# Design review: a minibinder for the Fe2OG dioxygenase domain of IL0759

The target is the Fe2OG dioxygenase domain of the PKHD-type hydroxylase IL0759 from Idiomarina loihiensis.

Target sequence: QVARVTINRYQQGEYYGTHMDDSLMNGVRTDISFTLGLSPLSDFEGGELVIEDASGERSWRLGQGDILMYPSHYLHRVNPVTKGSRLAMIGWVQS

Starting binder: MPPETEELEPIIDGDDLTYFLPEIEIKVVLNPKKRKITLYDLKTGKEKSGQFSPKGEFSSLKLN

Computed backbone of the complex, before any changes:
Amino acid sequence: QVARVTINRYQQGEYYGTHMDDSLMNGVRTDISFTLGLSPLSDFEGGELVIEDASGERSWRLGQGDILMYPSHYLHRVNPVTKGSRLAMIGWVQS
Amino acid sequence: MPPETEELEPIIDGDDLTYFLPEIEIKVVLNPKKRKITLYDLKTGKEKSGQFSPKGEFSSLKLN
């Protein structure tokens, strides 16, 4: 079941600080988050999706068609986009 | 500064959830039952697809 889907648009200088996602959206439990890159890697610099877990930080630059799935309660952030613009689709799924 | 965020509502067709992104000429179809996601590039008519991991931990994939 899908709780919510959004589009996030980052322009130069924009970022999202470390946070965890809400555990409930639109009455649906959010067990898993996914991020699907919609911008080719050539369209932006920076904008790494960083996930924090017990073993440390892991980061990804998600180009068009790259997808990452992770538990919604994990801490994560998006580093500043230093050039261009980063477009991504974000979804929340009940597992 | 935080990013601009827009919530999307899908077009529902059976088990498929379709999200149109006309400004970038892309359509995304999500099938939660089959754990399948398909990205359609409307400029070229090409599509790329893949399946979500059934394991639920970190998973990354490149749609093909």

All structures and binding effects described here come from computation, not from measurement.

## Round 1: Y19L

Binder Y19, in strand 3, rests against target V5 and M89. With leucine there, the design ranks worse, and the starting binder remains the current lead. Leucine reaches the same residues, so the broad ring probably covers this hydrophobic patch better than a smaller aliphatic group.

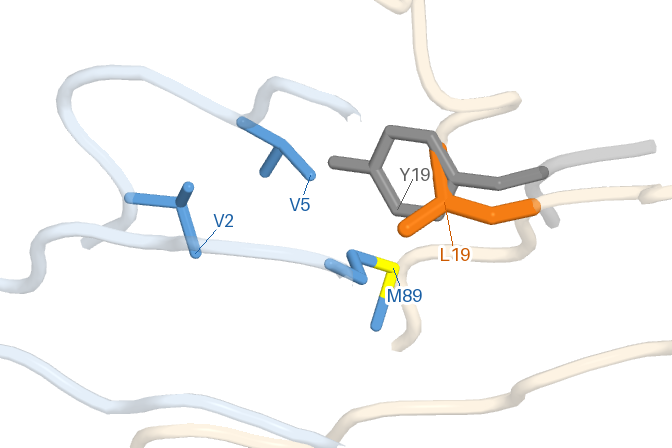
Y19L beside target V2, V5 and M89, with the old side chain gray, the new one orange and target residues blue. These views use one predicted model apiece and draw its polar contacts as dashes; only those that persist from model to model count as bonds in the text.

## Round 2: L21I

Binder L21, also in strand 3, touches target I7 and L38. Isoleucine is predicted to improve binding and enters the current lead. It keeps only the I7 contact, but binder E4 gains a salt bridge to target R9, and binder E23 settles against the same arginine. The benefit may be indirect, with a β-branched residue steadying the strand and positioning nearby side chains.

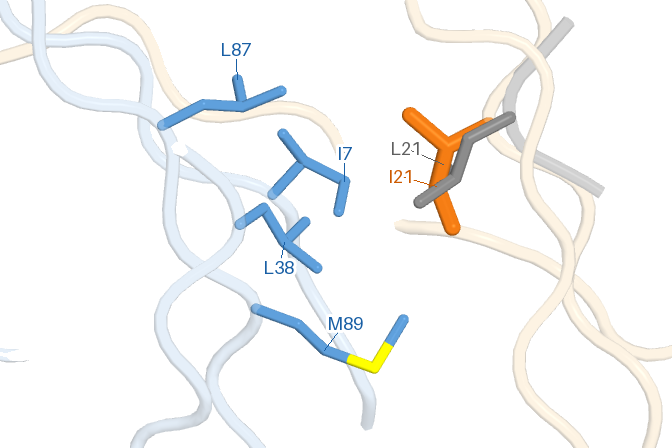
L21I with target I7, L38, L87 and M89.

## Round 3: S59W, S60L, L61R

In binder strand 7, S59 and L61 make backbone hydrogen bonds to target M69 and I67. The leucine side chain also meets I67, while binder S60 only grazes the target. Together the swaps are predicted to be neutral and are not kept.

The backbone bonds survive, the tryptophan covers target M69, and the new leucine reaches target W60 and L68. Arginine gives up the side-chain contact with I67, so gains and losses may cancel.

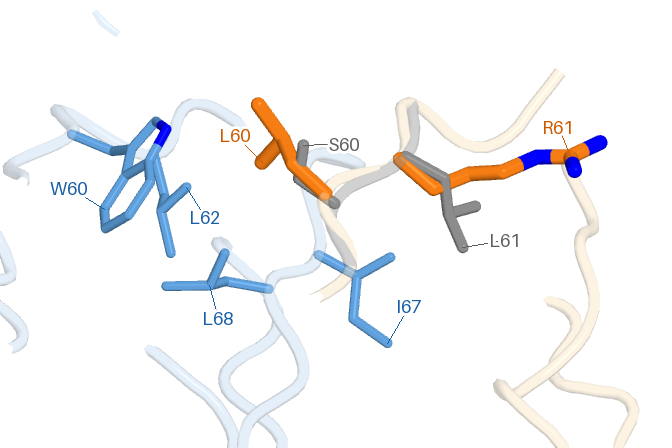
L61R and S60L with target W60, L62, I67 and L68.

## Round 4: M1W, L39Y, K62A

Binder M1 bonds to the backbone of target Y15, binder L39 in strand 5 makes only slight contact, and binder K62 forms a salt bridge with target D66. The modelled interface deteriorates, and the swaps are dropped.

Tyrosine meets target L36 and G65 and hydrogen-bonds to Q64. However, the Y15 and D66 links vanish, as does a salt bridge from binder E6 to target R9. These polar losses plausibly outweigh the added packing.

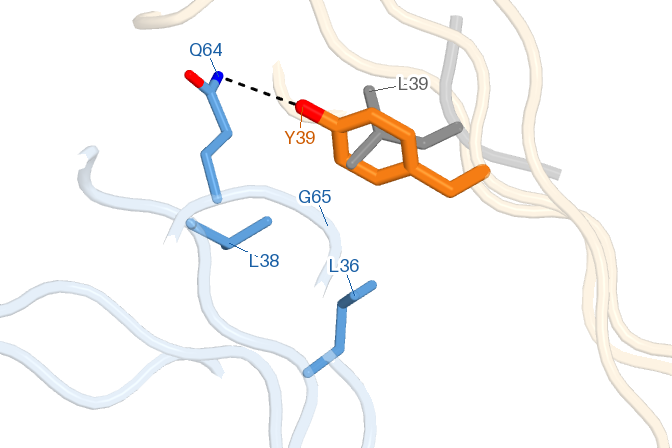
L39Y with target L36, L38, Q64 and G65.

## Round 5: K48L

Binder K48, in strand 6, just brushes target Q64. The variant ranks about the same, so lysine stays. Leucine only skims target Q64 and G65, probably burying too little surface to matter.

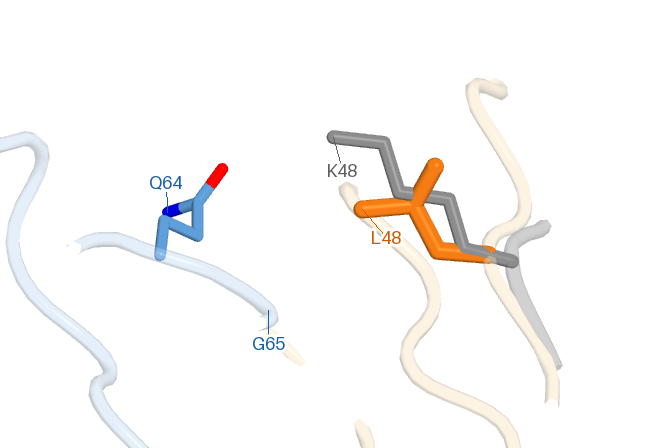
K48L with target Q64 and G65.

## Round 6: E6L, L8M, Y19M

Binder E6, in strand 1, pairs its charge with target R9. Binder L8, in the following loop, leans on target I7, and binder Y19 covers target V5 and M89. This combination is expected to be a far weaker binder and is set aside.

Backbone pairing persists and both methionines find hydrophobic partners, but the leucine cannot form a salt bridge. Losing that charge and the tyrosine ring may both contribute, the latter in line with round 1.

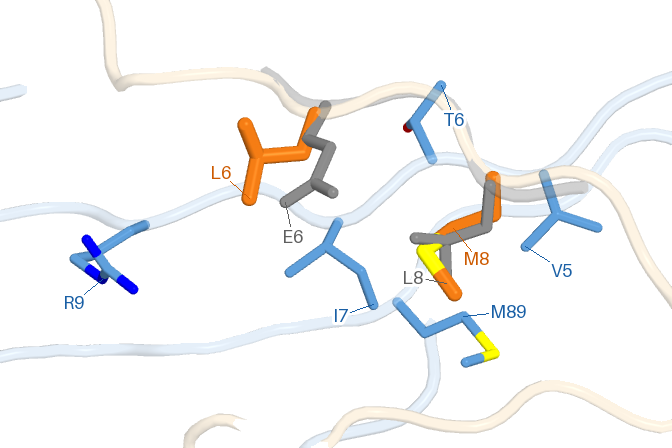
L8M and E6L with target V5, T6, I7, R9 and M89.

## Round 7: L8F, K62I, L63P

Binder L8 contacts target V5 and I7, binder K62 pairs with target D66, and binder L63 bonds to the backbone of target G65. The design ranks far worse, leaving the current lead unchanged.

Phenylalanine keeps the old contacts, but binder positions 62 and 63 disengage. Target M69 now bonds to binder E57 in place of S59, suggesting a slipped strand register. Proline, which has no backbone amide hydrogen, is a plausible cause, though it is not tested alone.

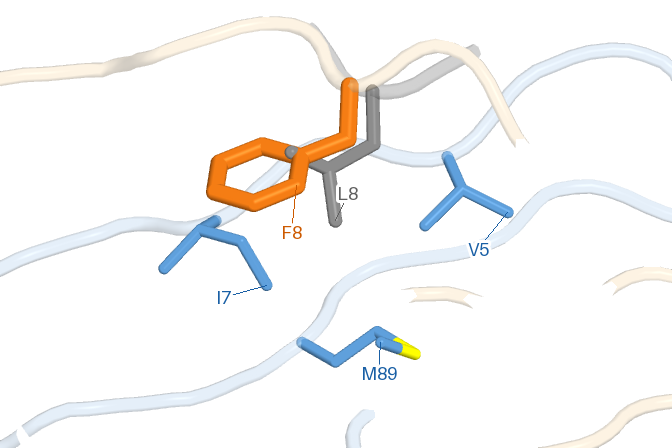
L8F with target V5, I7 and M89.

## Round 8: L8S, F52P, L61V

Binder L8 lies against target I7, binder loop residue F52 against target I67 and M69, and binder L61 against I67. The swaps are predicted to impair binding and are discarded.

Serine and valine retain their backbone bonds but lose side-chain packing, and proline reaches only I67. Binder E4 also loses its salt bridge to target R9. The smaller side chains probably leave hydrophobic surface poorly covered.

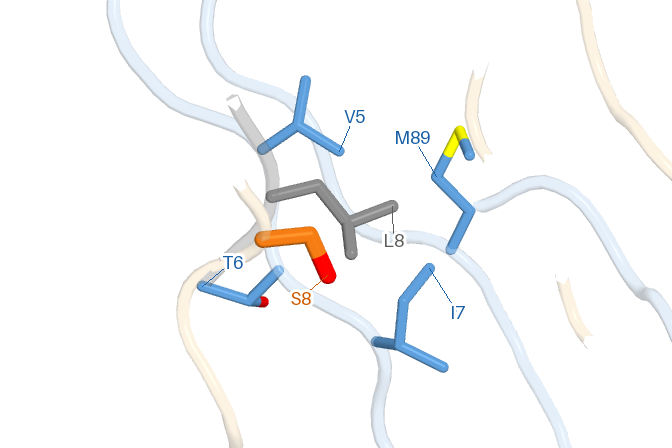
L8S with target V5, T6, I7 and M89.

## Round 9: L61F

Binder L61 engages target I67 through both backbone and side chain. Phenylalanine is predicted to be beneficial and is carried forward. It preserves both interactions, and binder I37 and L63 now close in on I67 too. The larger ring seems to complete a hydrophobic cluster around that residue.

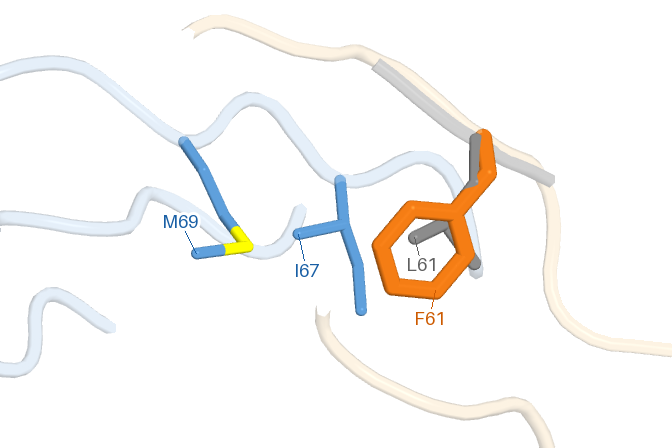
L61F with target I67 and M69.

## Round 10: Y19Q, I24L, L30F

Binder Y19 covers target V5 and M89, binder loop residue I24 meets target L38 and L87, and binder L30 in strand 4 touches target V2 and F34. The modelled interface deteriorates sharply, and no swap is kept.

The new leucine holds its partners, but glutamine shifts to target I7 and phenylalanine trades F34 for V5. The binder's N-terminus also loses contact with target N8, Y10 and Y15. A polar group in the hydrophobic patch, with added bulk nearby, may disturb the overall fit.

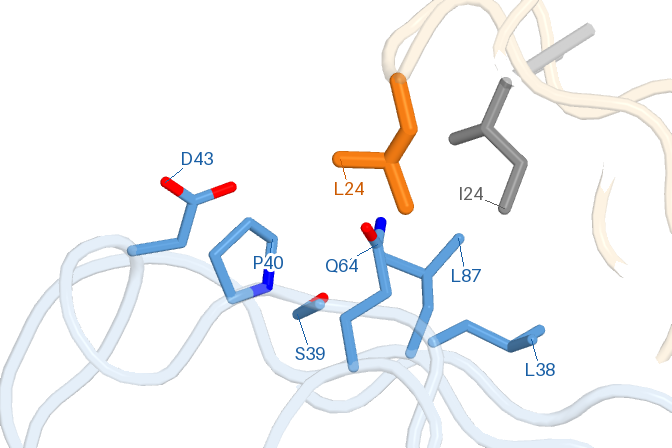
I24L with target residues including L38, Q64 and L87.

## Round 11: S53D

Binder S53 sits in a loop, in glancing contact with target M69. Aspartate leaves the ranking essentially unchanged and is not adopted. It has no lasting contact with the target, so its charge probably stays in solvent.

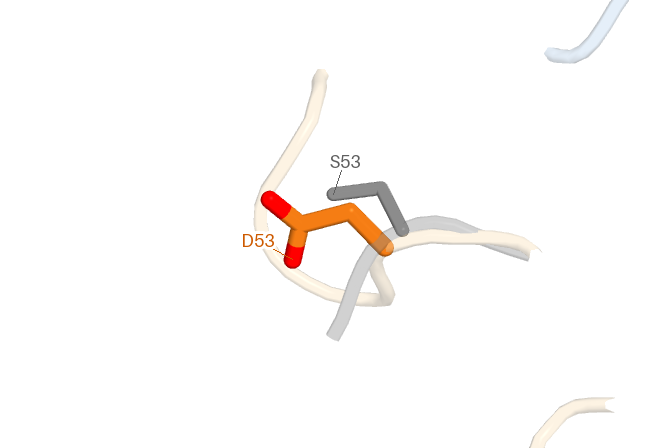
S53D, with no target residue close enough to draw.

## Round 12: S53P, F58L, K62S

Binder S53 borders target M69, and binder K62 pairs with target D66. Binder F58, in the loop before strand 7, spreads over target I51, R58, W60, L68, Y70 and P71. The variant is expected to be a stronger binder and becomes the current lead.

Proline now presses on M69, leucine keeps W60, L68 and Y70, and serine hydrogen-bonds to D66. Binder S60 also gains a hydrogen bond to target W60. A stiffer loop and a smaller side chain may seat the strand better, but no single swap can take the credit.

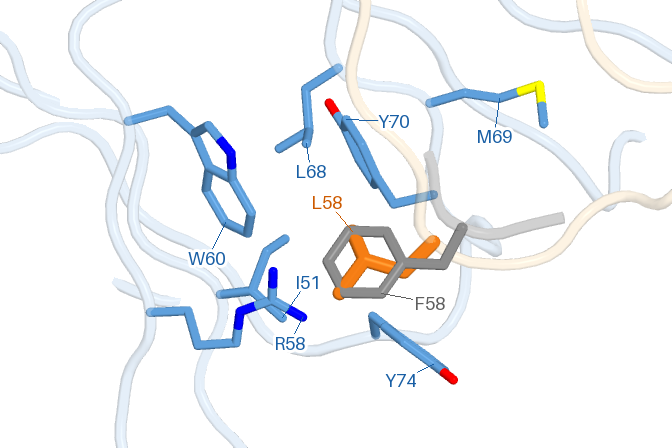
F58L with target residues including I51, R58, W60, L68 and Y70.

## Round 13: P2K, E7R, G50A

Binder P2 lightly touches target E14 and Y15, while binder G50 has no stable partner. Binder E7, in strand 1, forms a salt bridge with target R4 and a hydrogen bond with target N26. The predicted effect is neutral, and the current lead stands.

Lysine reaches target Y16, alanine stays out of contact, and arginine lies against R4 despite their like charges. This suggests that the original salt bridge adds little, although the Y16 contact could mask a cost.

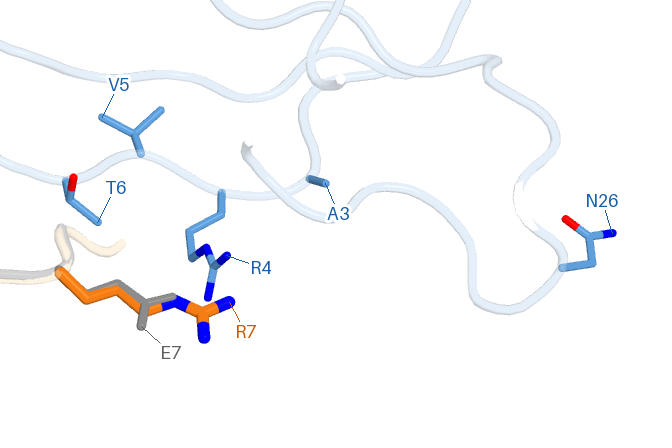
E7R with target A3, R4, V5, T6 and N26.

## Round 14: E4D, E23R, I37Q

Binder E4 in strand 1 and E23 in a loop both form salt bridges with target R9, while binder I37 in strand 5 touches target I67. The set is predicted to be deleterious and is dropped.

The shorter aspartate keeps only its backbone bond, arginine puts a positive charge near R9, and binder E6 loses its salt bridge too. Glutamine makes little contact with I67. Disruption of the acidic cluster is a likely cost, possibly compounded by the lost hydrophobic contact.

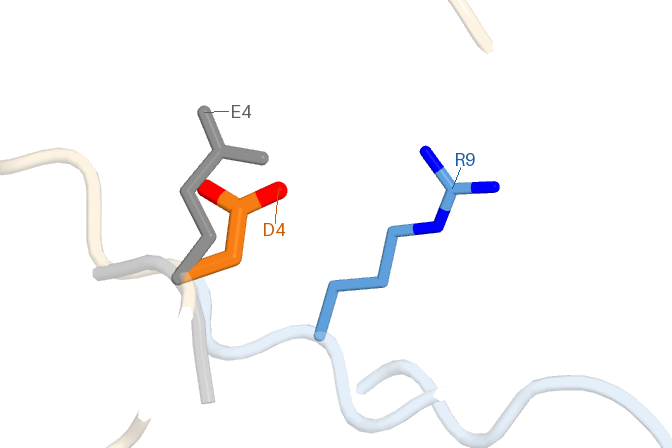
E4D with target R9.

## Round 15: E7T

Binder E7, the partner of target R4 and N26, now changes alone. The design ranks level with the current lead, which keeps glutamate. Threonine still lies against R4 but makes neither polar link, supporting the inference that both are dispensable.

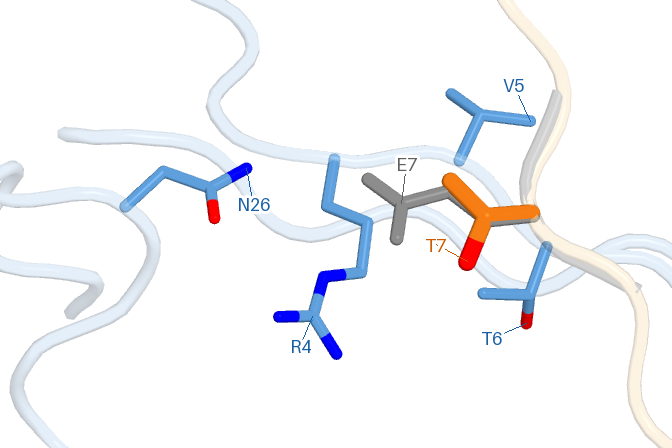
E7T with target R4, V5, T6 and N26.

## Round 16: G56L

Binder loop residue G56 is at the fringe of target I32, M69 and P71. Predicted binding hardly changes, and the swap is not retained. Leucine reaches I32 and P71, but the hydrogen bond from binder S60 to target W60 disappears, perhaps offsetting the gain.

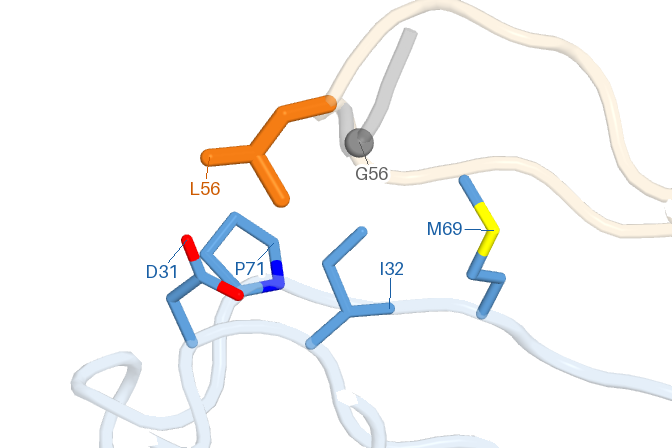
G56L with target D31, I32, M69 and P71.

## Round 17: F61Y, S62E, L63A

Binder F61 and L63 flank target I67, with the leucine also bonded to the backbone of target G65. Binder S62 hydrogen-bonds to target D66. The swaps are predicted to impair binding severely and are rejected.

Tyrosine preserves the ring's contacts, but glutamate loses the D66 bond, and alanine loses both I67 and the backbone bond to G65. Repulsion between the acids and reduced packing could together loosen the binder's C-terminus. A cost from the tyrosine hydroxyl cannot be excluded.

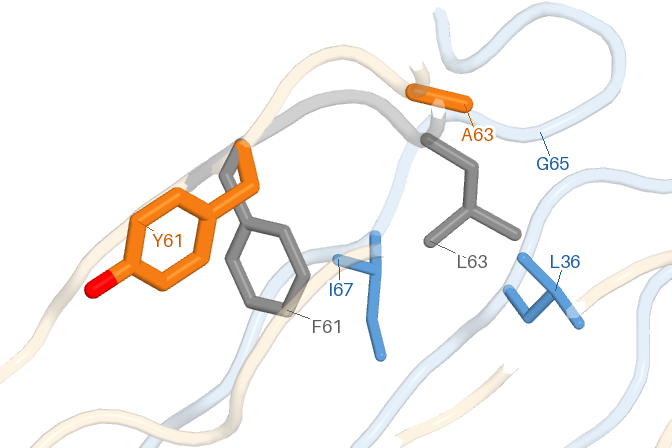
F61Y and L63A with target L36, G65 and I67.

## Round 18: E7W, I21L, E57L

Binder E7 engages target R4 and N26, binder I21 touches target I7, and binder loop residue E57 skirts target M69 and P71. This variant ranks worse and is not carried forward.

Tryptophan lies across target R4 and T6, and both leucines keep their predecessors' contacts. Binder E4 and E6, however, lose their salt bridges to target R9. Because I21L reverses round 2, it is the likeliest contributor, though the other swaps may share the cost.

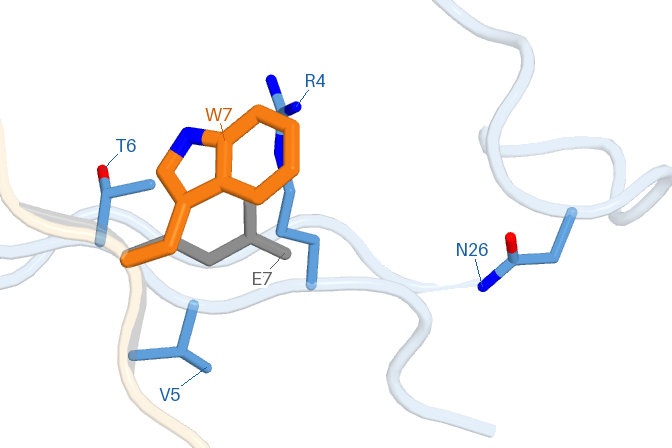
E7W with target R4, V5, T6 and N26.

## Round 19: I12K

Binder I12, in strand 2, has no persistent contact with the target. Lysine is predicted to be neutral, and isoleucine stays. The new side chain finds no partner either, as expected of a position outside the interface.

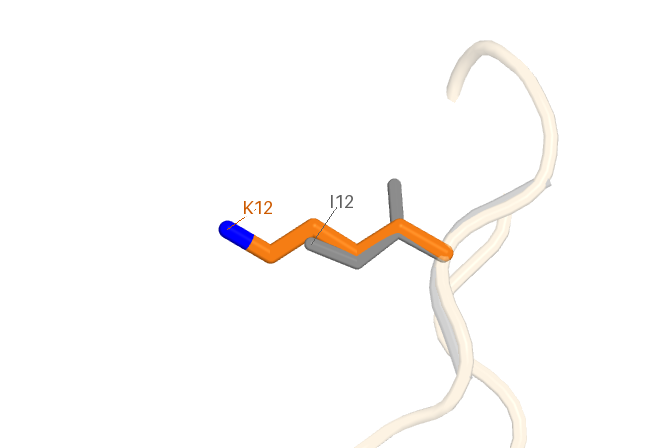
I12K, with no target residue near enough to show.

## The best design

The current lead from round 12 is the best overall. It carries L21I, S53P, F58L, L61F and K62S, ranks far better than the starting binder, and has a confidently predicted interface.

Final binder: MPPETEELEPIIDGDDLTYFIPEIEIKVVLNPKKRKITLYDLKTGKEKSGQFPPKGELSSFSLN

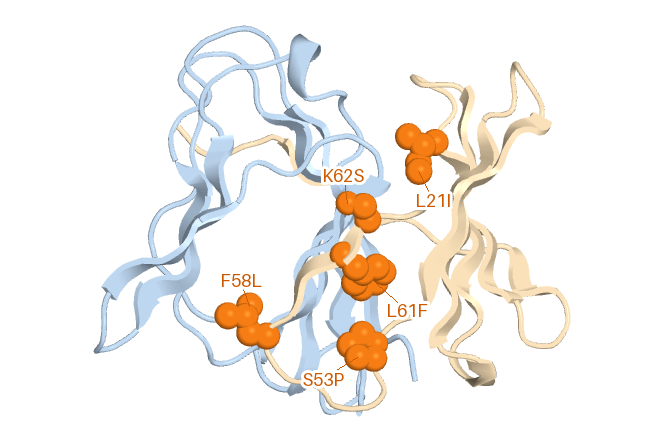
The final complex, with the target pale blue, the binder pale orange and side chains that differ from the start as orange spheres.

## What this target wants from a binder

The predictions favor backbone pairing along two target segments. Binder E4, E6 and L8 pair with target R9, I7 and V5, while binder S59, F61 and L63 pair with target M69, I67 and G65. Both designs that replace binder L63 lose its backbone bond and rank far worse, although each carries other swaps.

Between these segments, the models favor well-fitted hydrophobic side chains. Single swaps support tyrosine over leucine at binder position 19, against target V5 and M89, and isoleucine over leucine at position 21, against target I7. They also support phenylalanine at binder position 61, against target I67. Combined swaps give less certain support to binder L8, I37, P53 and L58, and to a small hydrogen-bonding residue at position 62 facing target D66.

Among the charges, target R9 appears to matter most, and the predictions favor glutamates at binder positions 4, 6 and 23 around it. Binder position 7 tolerates losing its salt bridge, and the swaps tried at positions 12, 48 and 56 change little.

The patterns to avoid, judging from the lower-ranked combinations, are shortening or removing the acids around target R9, putting polar residues into the hydrophobic patches, facing target D66 with an acid, and placing proline or alanine at binder position 63. Added hydrophobic contact at the rim does not by itself improve predicted binding.